A tryptophan in a surface loop is the most distinctive residue of this site on a phosphoribulokinase/uridine kinase domain-containing protein from Candidatus Roizmanbacteria. The starting binder, a 122-residue nanobody, laid its CDR3 along that loop and a nearby helix, while CDR2 and the framework met a neighbouring stretch of strand and loop. All structures and changes in binding described here were computed, and none was measured.

Target sequence: MKELNRPQVILIAGGSCSGKSEFAKWFKNSVIIELDNFYKPKDQVPKDSEWGYNFDHPDAINIKEAADALSLLLKNKKVIIPKYDFIVSERVGKREISINKKTKFVIMEGIFTFYSPLRELAKIKIYLDTPTEVRVARRMIRDVKRKGRTKVEIMANFVHAERNYMKFIKPMKKYADLIIPFSFNPVKFRS

Starting nanobody: QVQLVESGGGLVQAGGSLRLSCAASGSISSLDTVGWYRQAPGKQRELVAVILSDGDTRYADSVEGRSTISSDNAKNTVYLQLSSLKPEDTAVYYCNARKRVRPYGWLYDKYWGQGTQVTVSS

Predicted starting complex, target first:
Amino acid sequence: MKELNRPQVILIAGGSCSGKSEFAKWFKNSVIIELDNFYKPKDQVPKDSEWGYNFDHPDAINIKEAADALSLLLKNKKVIIPKYDFIVSERVGKREISINKKTKFVIMEGIFTFYSPLRELAKIKIYLDTPTEVRVARRMIRDVKRKGRTKVEIMANFVHAERNYMKFIKPMKKYADLIIPFSFNPVKFRS
Amino acid sequence: QVQLVESGGGLVQAGGSLRLSCAASGSISSLDTVGWYRQAPGKQRELVAVILSDGDTRYADSVEGRSTISSDNAKNTVYLQLSSLKPEDTAVYYCNARKRVRPYGWLYDKYWGQGTQVTVSS
Repeated sequence: MKELNRPQVILIAGGSCSGKSEFAKWFKNSVIIELDNFYKPKDQVPKDSEWGYNFDHPDAINIKEAADALSLLLKNKKVIIPKYDFIVSERVGKREISINKKTKFVIMEGIFTFYSPLRELAKIKIYLDTPTEVRVARRMIRDVKRKGRTKVEIMANFVHAERNYMKFIKPMKKYADLIIPFSFNPVKFRS
Repeated sequence: QVQLVESGGGLVQAGGSLRLSCAASGSISSLDTVGWYRQAPGKQRELVAVILSDGDTRYADSVEGRSTISSDNAKNTVYLQLSSLKPEDTAVYYCNARKRVRPYGWLYDKYWGQGTQVTVSS
């Protein structure tokens, strides 16, 4: 059957700063798609009067568009996906993703990859269950380097993100085929 | 209550250049972002370029390498220099500014200018 020559689909999920992108790079002969590129235009993101646009809500990402793109990539060996810039909260372009005969895995990684209809495309679903204290430390290090952000702002945004994590991301762990229960950092000291 | 007024649009031949100006009624240094969007007939408004309060800049792929956004805080004005213009650049160009309401989250006051027409002839 032609399905025997088809790359295996892997979905990687976990909270913000759980190490999803680094983990995905360990798969040789793979094509990696970041779900974050499928964030909706700002005016379509859920909004409330206190927080404004909630980018930590599953409805902030066009999960169907991501699922359609993944399906089209597998069928046609190439697809055009959006390019999203978080600094300006806008789609700023497009890029082509392609696979070839050497491609063994197509990986989509992101905080909401276990949502339907994207979840149904996976051969394997991997959840990175990195402890909250590790994720907050990584977030502080990352976000302090970004210009225009105070430590108070970064912590407030993390608290909001963790509230949404408990509500919308952590419950999706039940769909995982493999749970990584510790911090994943493949760049380790080797003395 | 920031008012934004665009200028510098007009008719230009392909390959030419234009400089768009966005004059603000208040201090642009107090805004989180100032930038440019454009809308061609029958199309959705799209980002062109943004300058952040720290001076960092972002460009849409369609204009990267052919545009420069800059600010003059003393004049409360943001400029967009467009070069190597193409007929596809024909649009109404809108100045936009955002100011965060709180030190956290994504709640913004947003300000829009009336737009300036740029027409690129072949």

Residues are numbered sequentially along each chain, without an antibody numbering scheme. Each variant was made from, and compared with, the best design up to that point, called the template.

## Variant 1: W106H

The predicted outcome of W106H for engagement of the target was an improvement. In CDR3, Trp106 had formed backbone-to-backbone hydrogen bonds with target Trp51 and Tyr53, and had packed against both of them and Phe55. His106 kept the hydrogen bonds and the packing with Tyr53 and Phe55, giving up only the packing with Trp51. The smaller ring may have fitted this aromatic patch more comfortably, though no new contact accounted for the gain. The variant became the template.

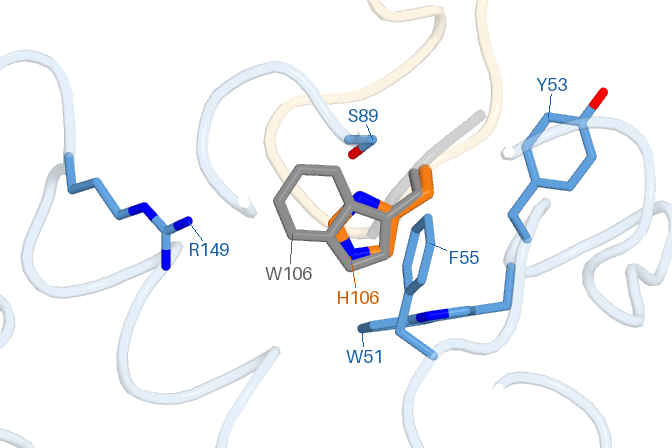
W106H beside target Trp51, Tyr53 and Phe55, with the old side chain in gray, the new one in orange and target residues in blue. In every panel, a dashed line is a polar contact in that particular model; the text follows the consensus of the predictions, so the two can differ.

## Variant 2: R100W

On this prediction, R100W made binding much weaker. Arg100 in CDR3 had formed a salt bridge with Glu153 on a target helix, and with tryptophan in its place the binder could not be positioned reliably. A rigid, neutral ring may be a poor substitute for a flexible, charged side chain on this polar surface. The template was kept.

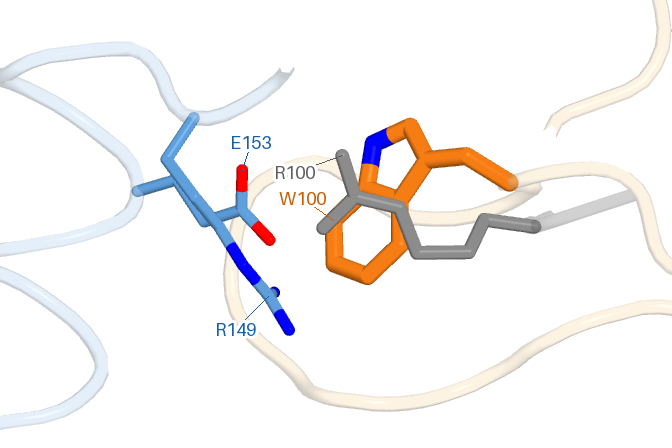
R100W with target Arg149 and Glu153.

## Variant 3: G105I

Introduced into the binder, G105I gave a predicted affinity that was severely compromised. The backbone of Gly105 in CDR3 had hydrogen-bonded to target Asn157, whereas the variant yielded no trustworthy model of the complex. Glycine needs little room and allows backbone angles that a branched residue resists, and either property could have mattered here. The replacement was dropped.

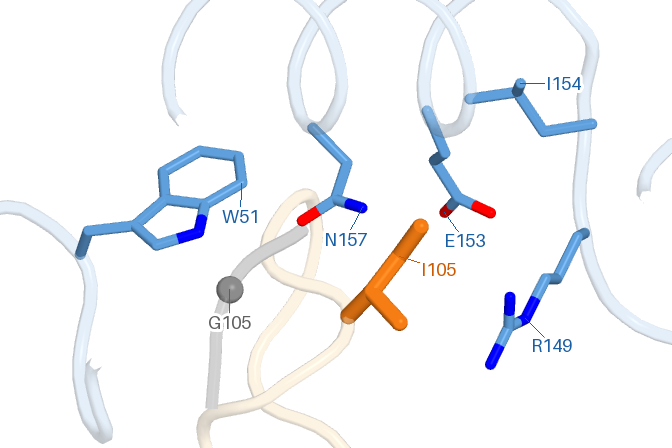
G105I among target Trp51, Arg149, Glu153, Ile154 and Asn157.

## Variant 4: L107N

Next to the template, the L107N variant was predicted to bind the target far worse. Leu107 in CDR3 had rested against target Gly52 and shared a backbone hydrogen bond with Trp51. With asparagine, no dependable binding arrangement emerged. Asparagine can make the same backbone bond, so the old contacts did not readily explain the loss. The template stayed as it was.

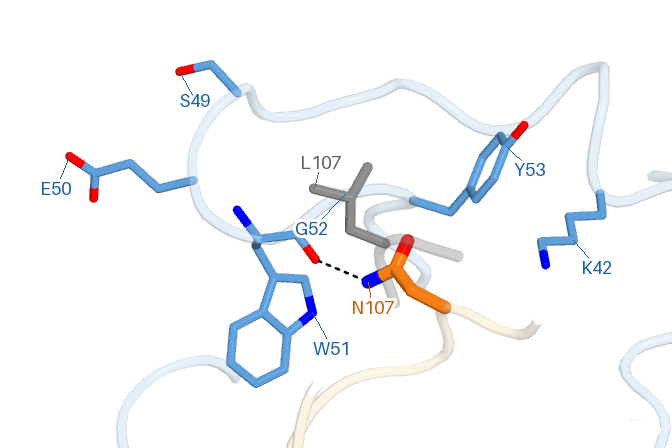
L107N beside target Lys42 and the residues from Ser49 to Tyr53.

## Variant 5: V50M

Swapping in V50M left a much weaker binder in the prediction. Val50 in CDR2 had made a hydrophobic contact with target Val88, and the variant's position on the target was uncertain. Methionine is longer and more flexible but also hydrophobic, so the cause was unclear. This variant was set aside.

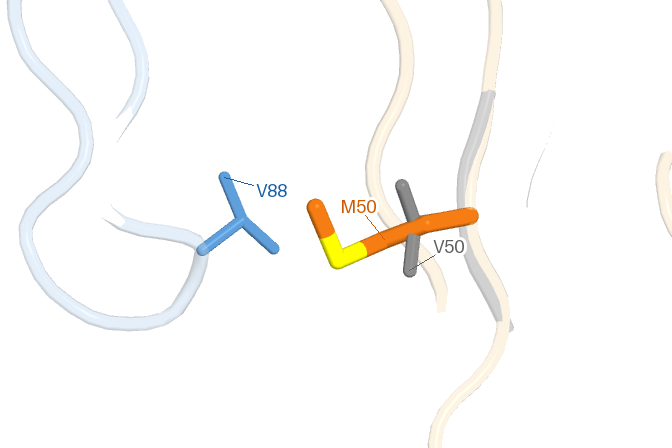
V50M near target Val88, with the variant laid onto the earlier design's pose.

## Variant 6: K110D

With K110D made, predicted recognition of the target improved. Lys110 in CDR3 had hydrogen-bonded to target Tyr53, whereas Asp110 formed a salt bridge with target Lys42. The binder's Arg98, which had sat close to the like charge of Lys42, now packed against it and gained a salt bridge with target Glu90. An acid probably eased this cluster of positive charges. K110D joined W106H in the template.

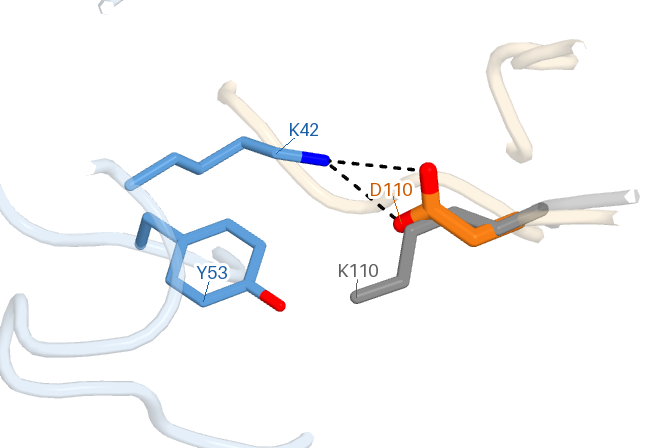
K110D with target Lys42 and Tyr53.

## Variant 7: R100W, R102S and L107N

The predicted outcome of combining R100W, R102S and L107N was a large loss. Among these CDR3 residues, Trp100 lay against target Arg149 instead of bridging to Glu153. Ser102 made no lasting contact, where Arg102 had packed against target Glu50 and hydrogen-bonded to its backbone. Asn107 only grazed target Trp51, without leucine's backbone bond or its contact with Gly52.

The binder also shifted. Its Tyr108 reached target Lys42, but Gly105 lost its bond to target Asn157 and His106 left target Tyr53. This variant alone could not apportion the loss among the replacements, and the set was not kept.

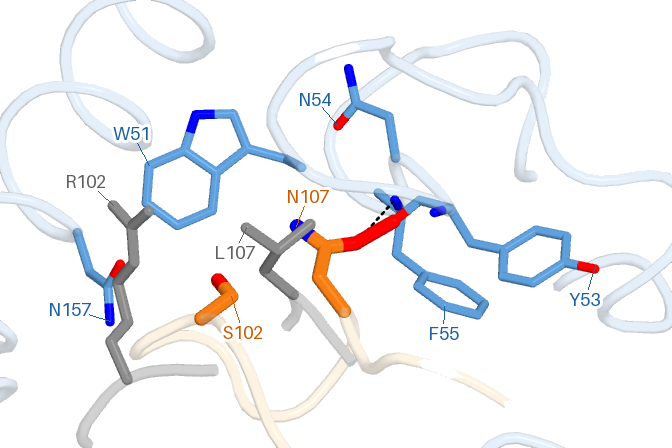
L107N and R102S, with the old binder laid onto the new pose and target Trp51, Tyr53, Asn54, Phe55 and Asn157 drawn.

## Variant 8: R100W

On this prediction, R100W by itself, now alongside Asp110, made binding much weaker. The salt bridge to target Glu153 disappeared, and Trp100 merely brushed target Arg149. As the binder moved, its Arg102, Pro103 and Tyr104 found contacts with target Trp51, Arg149 and Asp143, respectively. Meanwhile its Leu47 came away from target Glu90, and its Arg58 from target Ile87 and Val88.

The bulky ring thus seemed to disturb the interface well beyond CDR3, and could have been enough to explain the loss in variant 7. The template was retained.

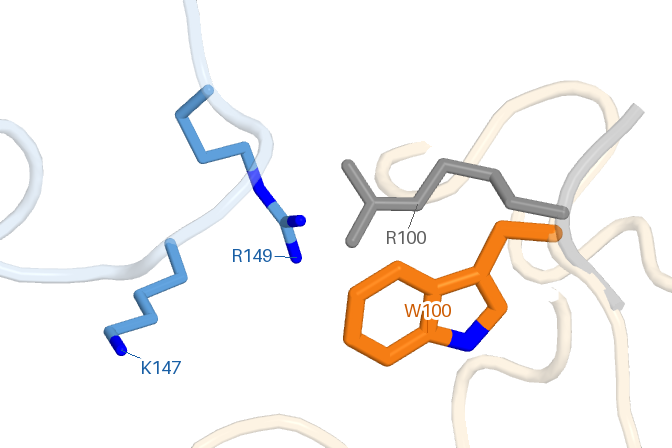
R100W near target Lys147 and Arg149, with the old binder laid onto the new pose.

## Variant 9: D32N

Introduced into the binder, D32N gave a predicted affinity that was essentially conserved. Neither aspartate nor asparagine at this CDR1 position stayed in contact with the target, which probably explains why removing the charge mattered so little. The template kept Asp32.

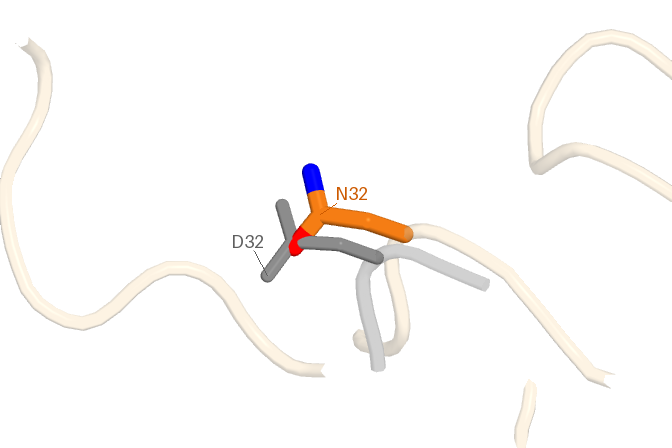
D32N, with no target residue close enough to be drawn.

## Variant 10: L107K

Next to the template, the L107K variant was predicted to bind about equally well. Lys107 preserved leucine's backbone bond with target Trp51 and its contact with Gly52. It also packed against target Ser49 and hydrogen-bonded to that residue's backbone. Elsewhere, the binder's Arg98 lost its salt bridge with target Glu90, so gains and losses may have cancelled. Position 107 evidently could accept a polar residue, but the replacement was not adopted.

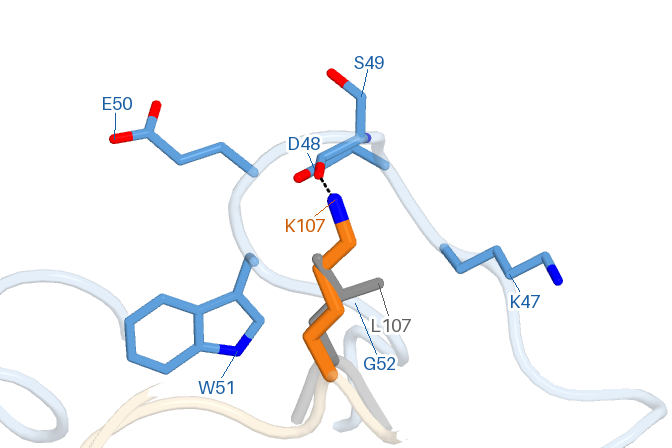
L107K along the target loop from Lys47 to Gly52.

## Variant 11: P103E

Swapping in P103E left predicted binding much like that of the template. Pro103 in CDR3 had made only glancing contact with target Glu153. Glu103 hydrogen-bonded to target Thr150, and the binder's Arg102 gained a salt bridge with target Glu50. Such polar contacts compete with water, which may be why they brought no net benefit. Proline stayed.

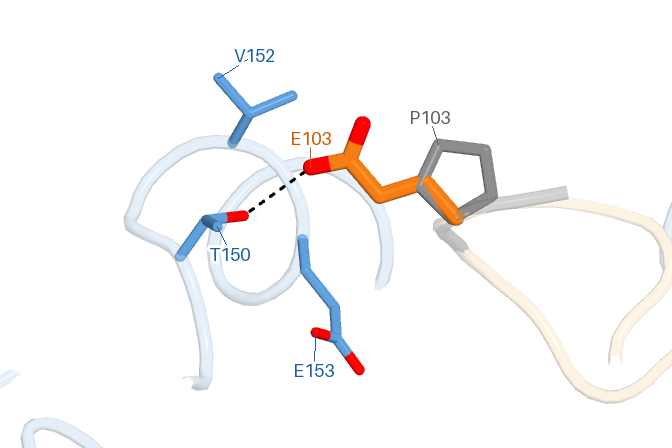
P103E with target Thr150, Val152 and Glu153.

## Variant 12: R58E

With R58E made, predicted recognition of the target deteriorated sharply. Arg58 in CDR2 had formed a salt bridge with target Asp85 and lain against Asp85, Ile87 and Val88. Glu58 kept only the packing with Ile87 and put a negative charge next to Asp85. Turning attraction into repulsion, with less coverage of the hydrophobic patch, was the likely cause. The template kept its arginine.

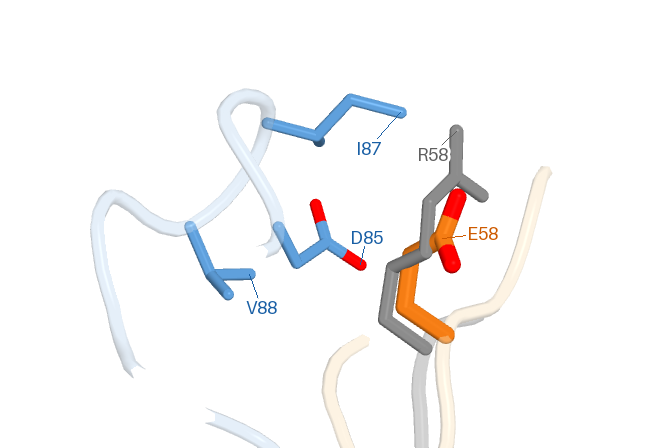
R58E with target Asp85, Ile87 and Val88.

## Variant 13: D54G

The predicted outcome of D54G for engagement of the target was no appreciable change. Asp54 in CDR2 had only just reached target Lys147, and glycine made no persistent contact. Despite their opposite charges, the original pair apparently contributed little. The replacement was not carried forward.

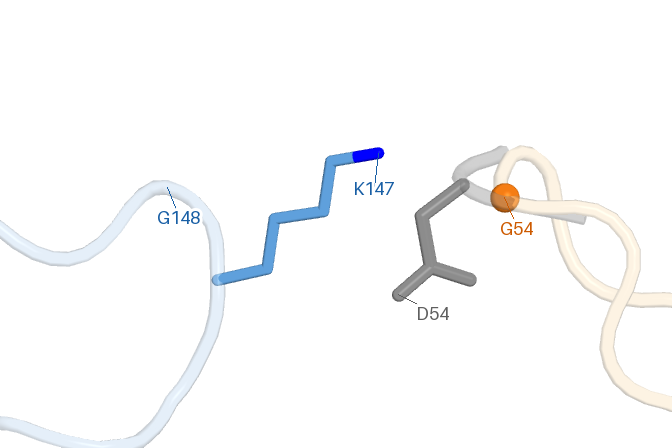
D54G near target Lys147 and Gly148.

## Variant 14: G105Q

On this prediction, G105Q made binding weaker. In place of glycine's backbone bond to target Asn157, Gln105 hydrogen-bonded to the backbone of target Glu50 and packed against Trp51. Its neighbours paid for this: His106 lost its packing with target Tyr53 and Phe55, and Leu107 its backbone bond with target Trp51. Making room for a side chain seemed to pull CDR3 out of position. Glycine was retained.

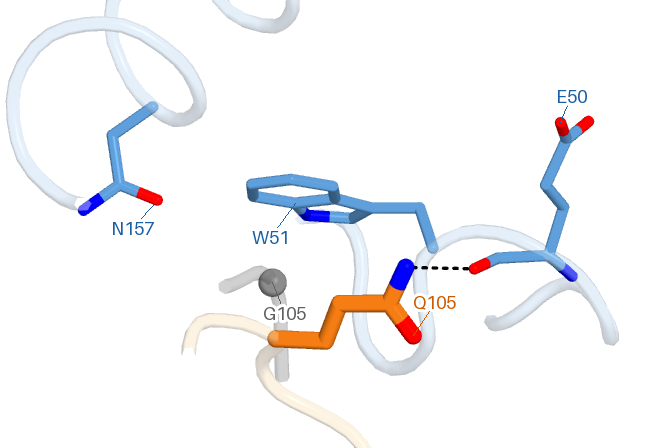
G105Q with target Glu50, Trp51 and Asn157.

## Variant 15: G105N

Introduced into the binder, G105N gave a predicted affinity that was compromised. Like glutamine, Asn105 traded the bond to target Asn157 for contacts with the Glu50 backbone and Trp51. The binder's His106 gained packing with target Trp51 but lost Phe55, and its Tyr104 came off Trp51. Branched, long and short side chains had all fared worse here, suggesting that the loop relied on glycine's small size or backbone freedom. The template was unchanged.

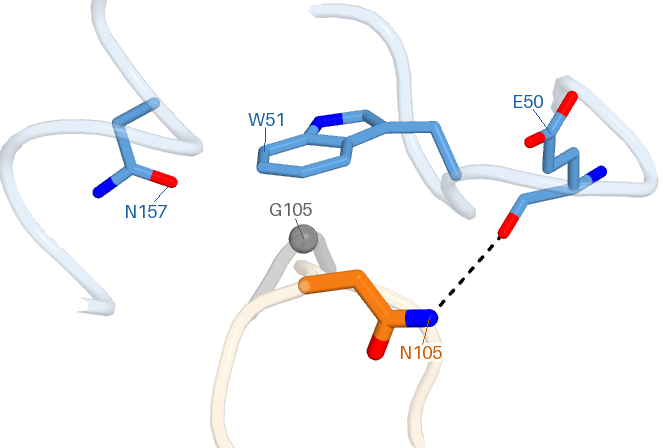
G105N with target Glu50, Trp51 and Asn157.

## Variant 16: V50M, R102S and L107N

Next to the template, the variant with V50M, R102S and L107N was predicted to bind the target better. Met50 packed against target Val88 as valine had, and Ser102 gave up arginine's contacts with target Glu50. Asn107 exchanged leucine's backbone bond with target Trp51 for hydrogen bonds to the backbones of Ser49 and Glu50, while packing against Trp51 and Gly52.

Elsewhere, the binder's Leu47 gained contact with target Val88, and its Pro103 with target Glu153. Its Arg100 lost the salt bridge to Glu153 and sat near the like charge of target Arg149. That bridge therefore appeared dispensable, and the R100W losses more likely reflected tryptophan's bulk or shape.

No single replacement could be credited. V50M and L107N had each fared very poorly alone, before Asp110 was present, so their effects seemed to depend on the surrounding sequence. All three were carried forward.

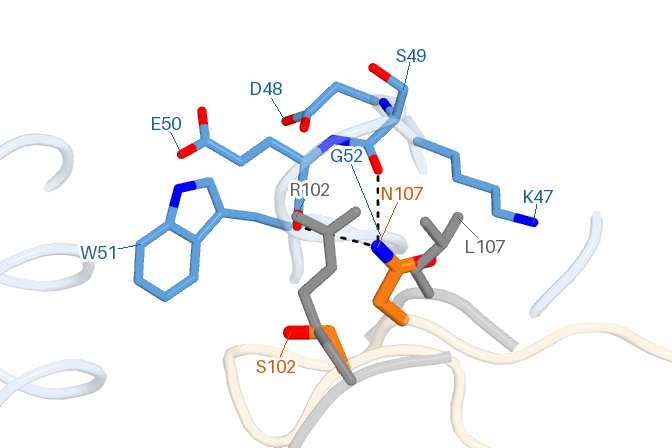
L107N and R102S along the target loop from Lys47 to Gly52.

## The final design

Variant 16 was the best design overall, carrying V50M, R102S, W106H, L107N and K110D. It was predicted to bind far better than the starting nanobody, and its interface was modelled with confidence.

Final sequence: QVQLVESGGGLVQAGGSLRLSCAASGSISSLDTVGWYRQAPGKQRELVAMILSDGDTRYADSVEGRSTISSDNAKNTVYLQLSSLKPEDTAVYYCNARKRVSPYGHNYDDYWGQGTQVTVSS

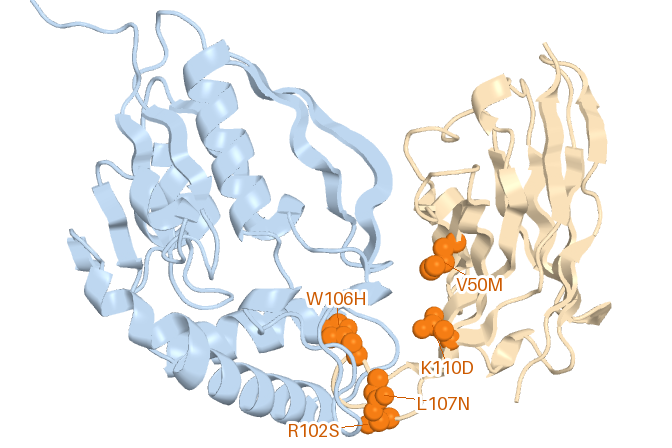
The whole final complex, with the target in pale blue, the binder in pale orange and the side chains that differ from the start as orange spheres.

## What the target wants from a binder

The predictions favored a CDR3 fitted closely to the target's Trp51 loop. This meant glycine at binder position 105, with its backbone bonded to target Asn157, and histidine rather than tryptophan at 106, against target Tyr53 and Phe55. Position 107 accepted leucine or lysine, and in the final combination an asparagine that bonded to the loop's backbone.

They also favored matching the target's charges, with aspartate at binder position 110 facing Lys42 and arginine at 58 facing Asp85. The binder's Leu47, Leu52 and residue 50 gave hydrophobic cover to target Ile87 and Val88. Binder Tyr37 and Arg98 engaged target Glu90, and binder Asp61 paired with target Lys83, though these positions were never varied. The replacements at 32, 54 and 103 made little difference.

The predictions argued against a side chain at binder position 105, tryptophan at 100 and an acid at 58. They supported Met50 and Asn107 only together, in a binder that also had Ser102 and Asp110.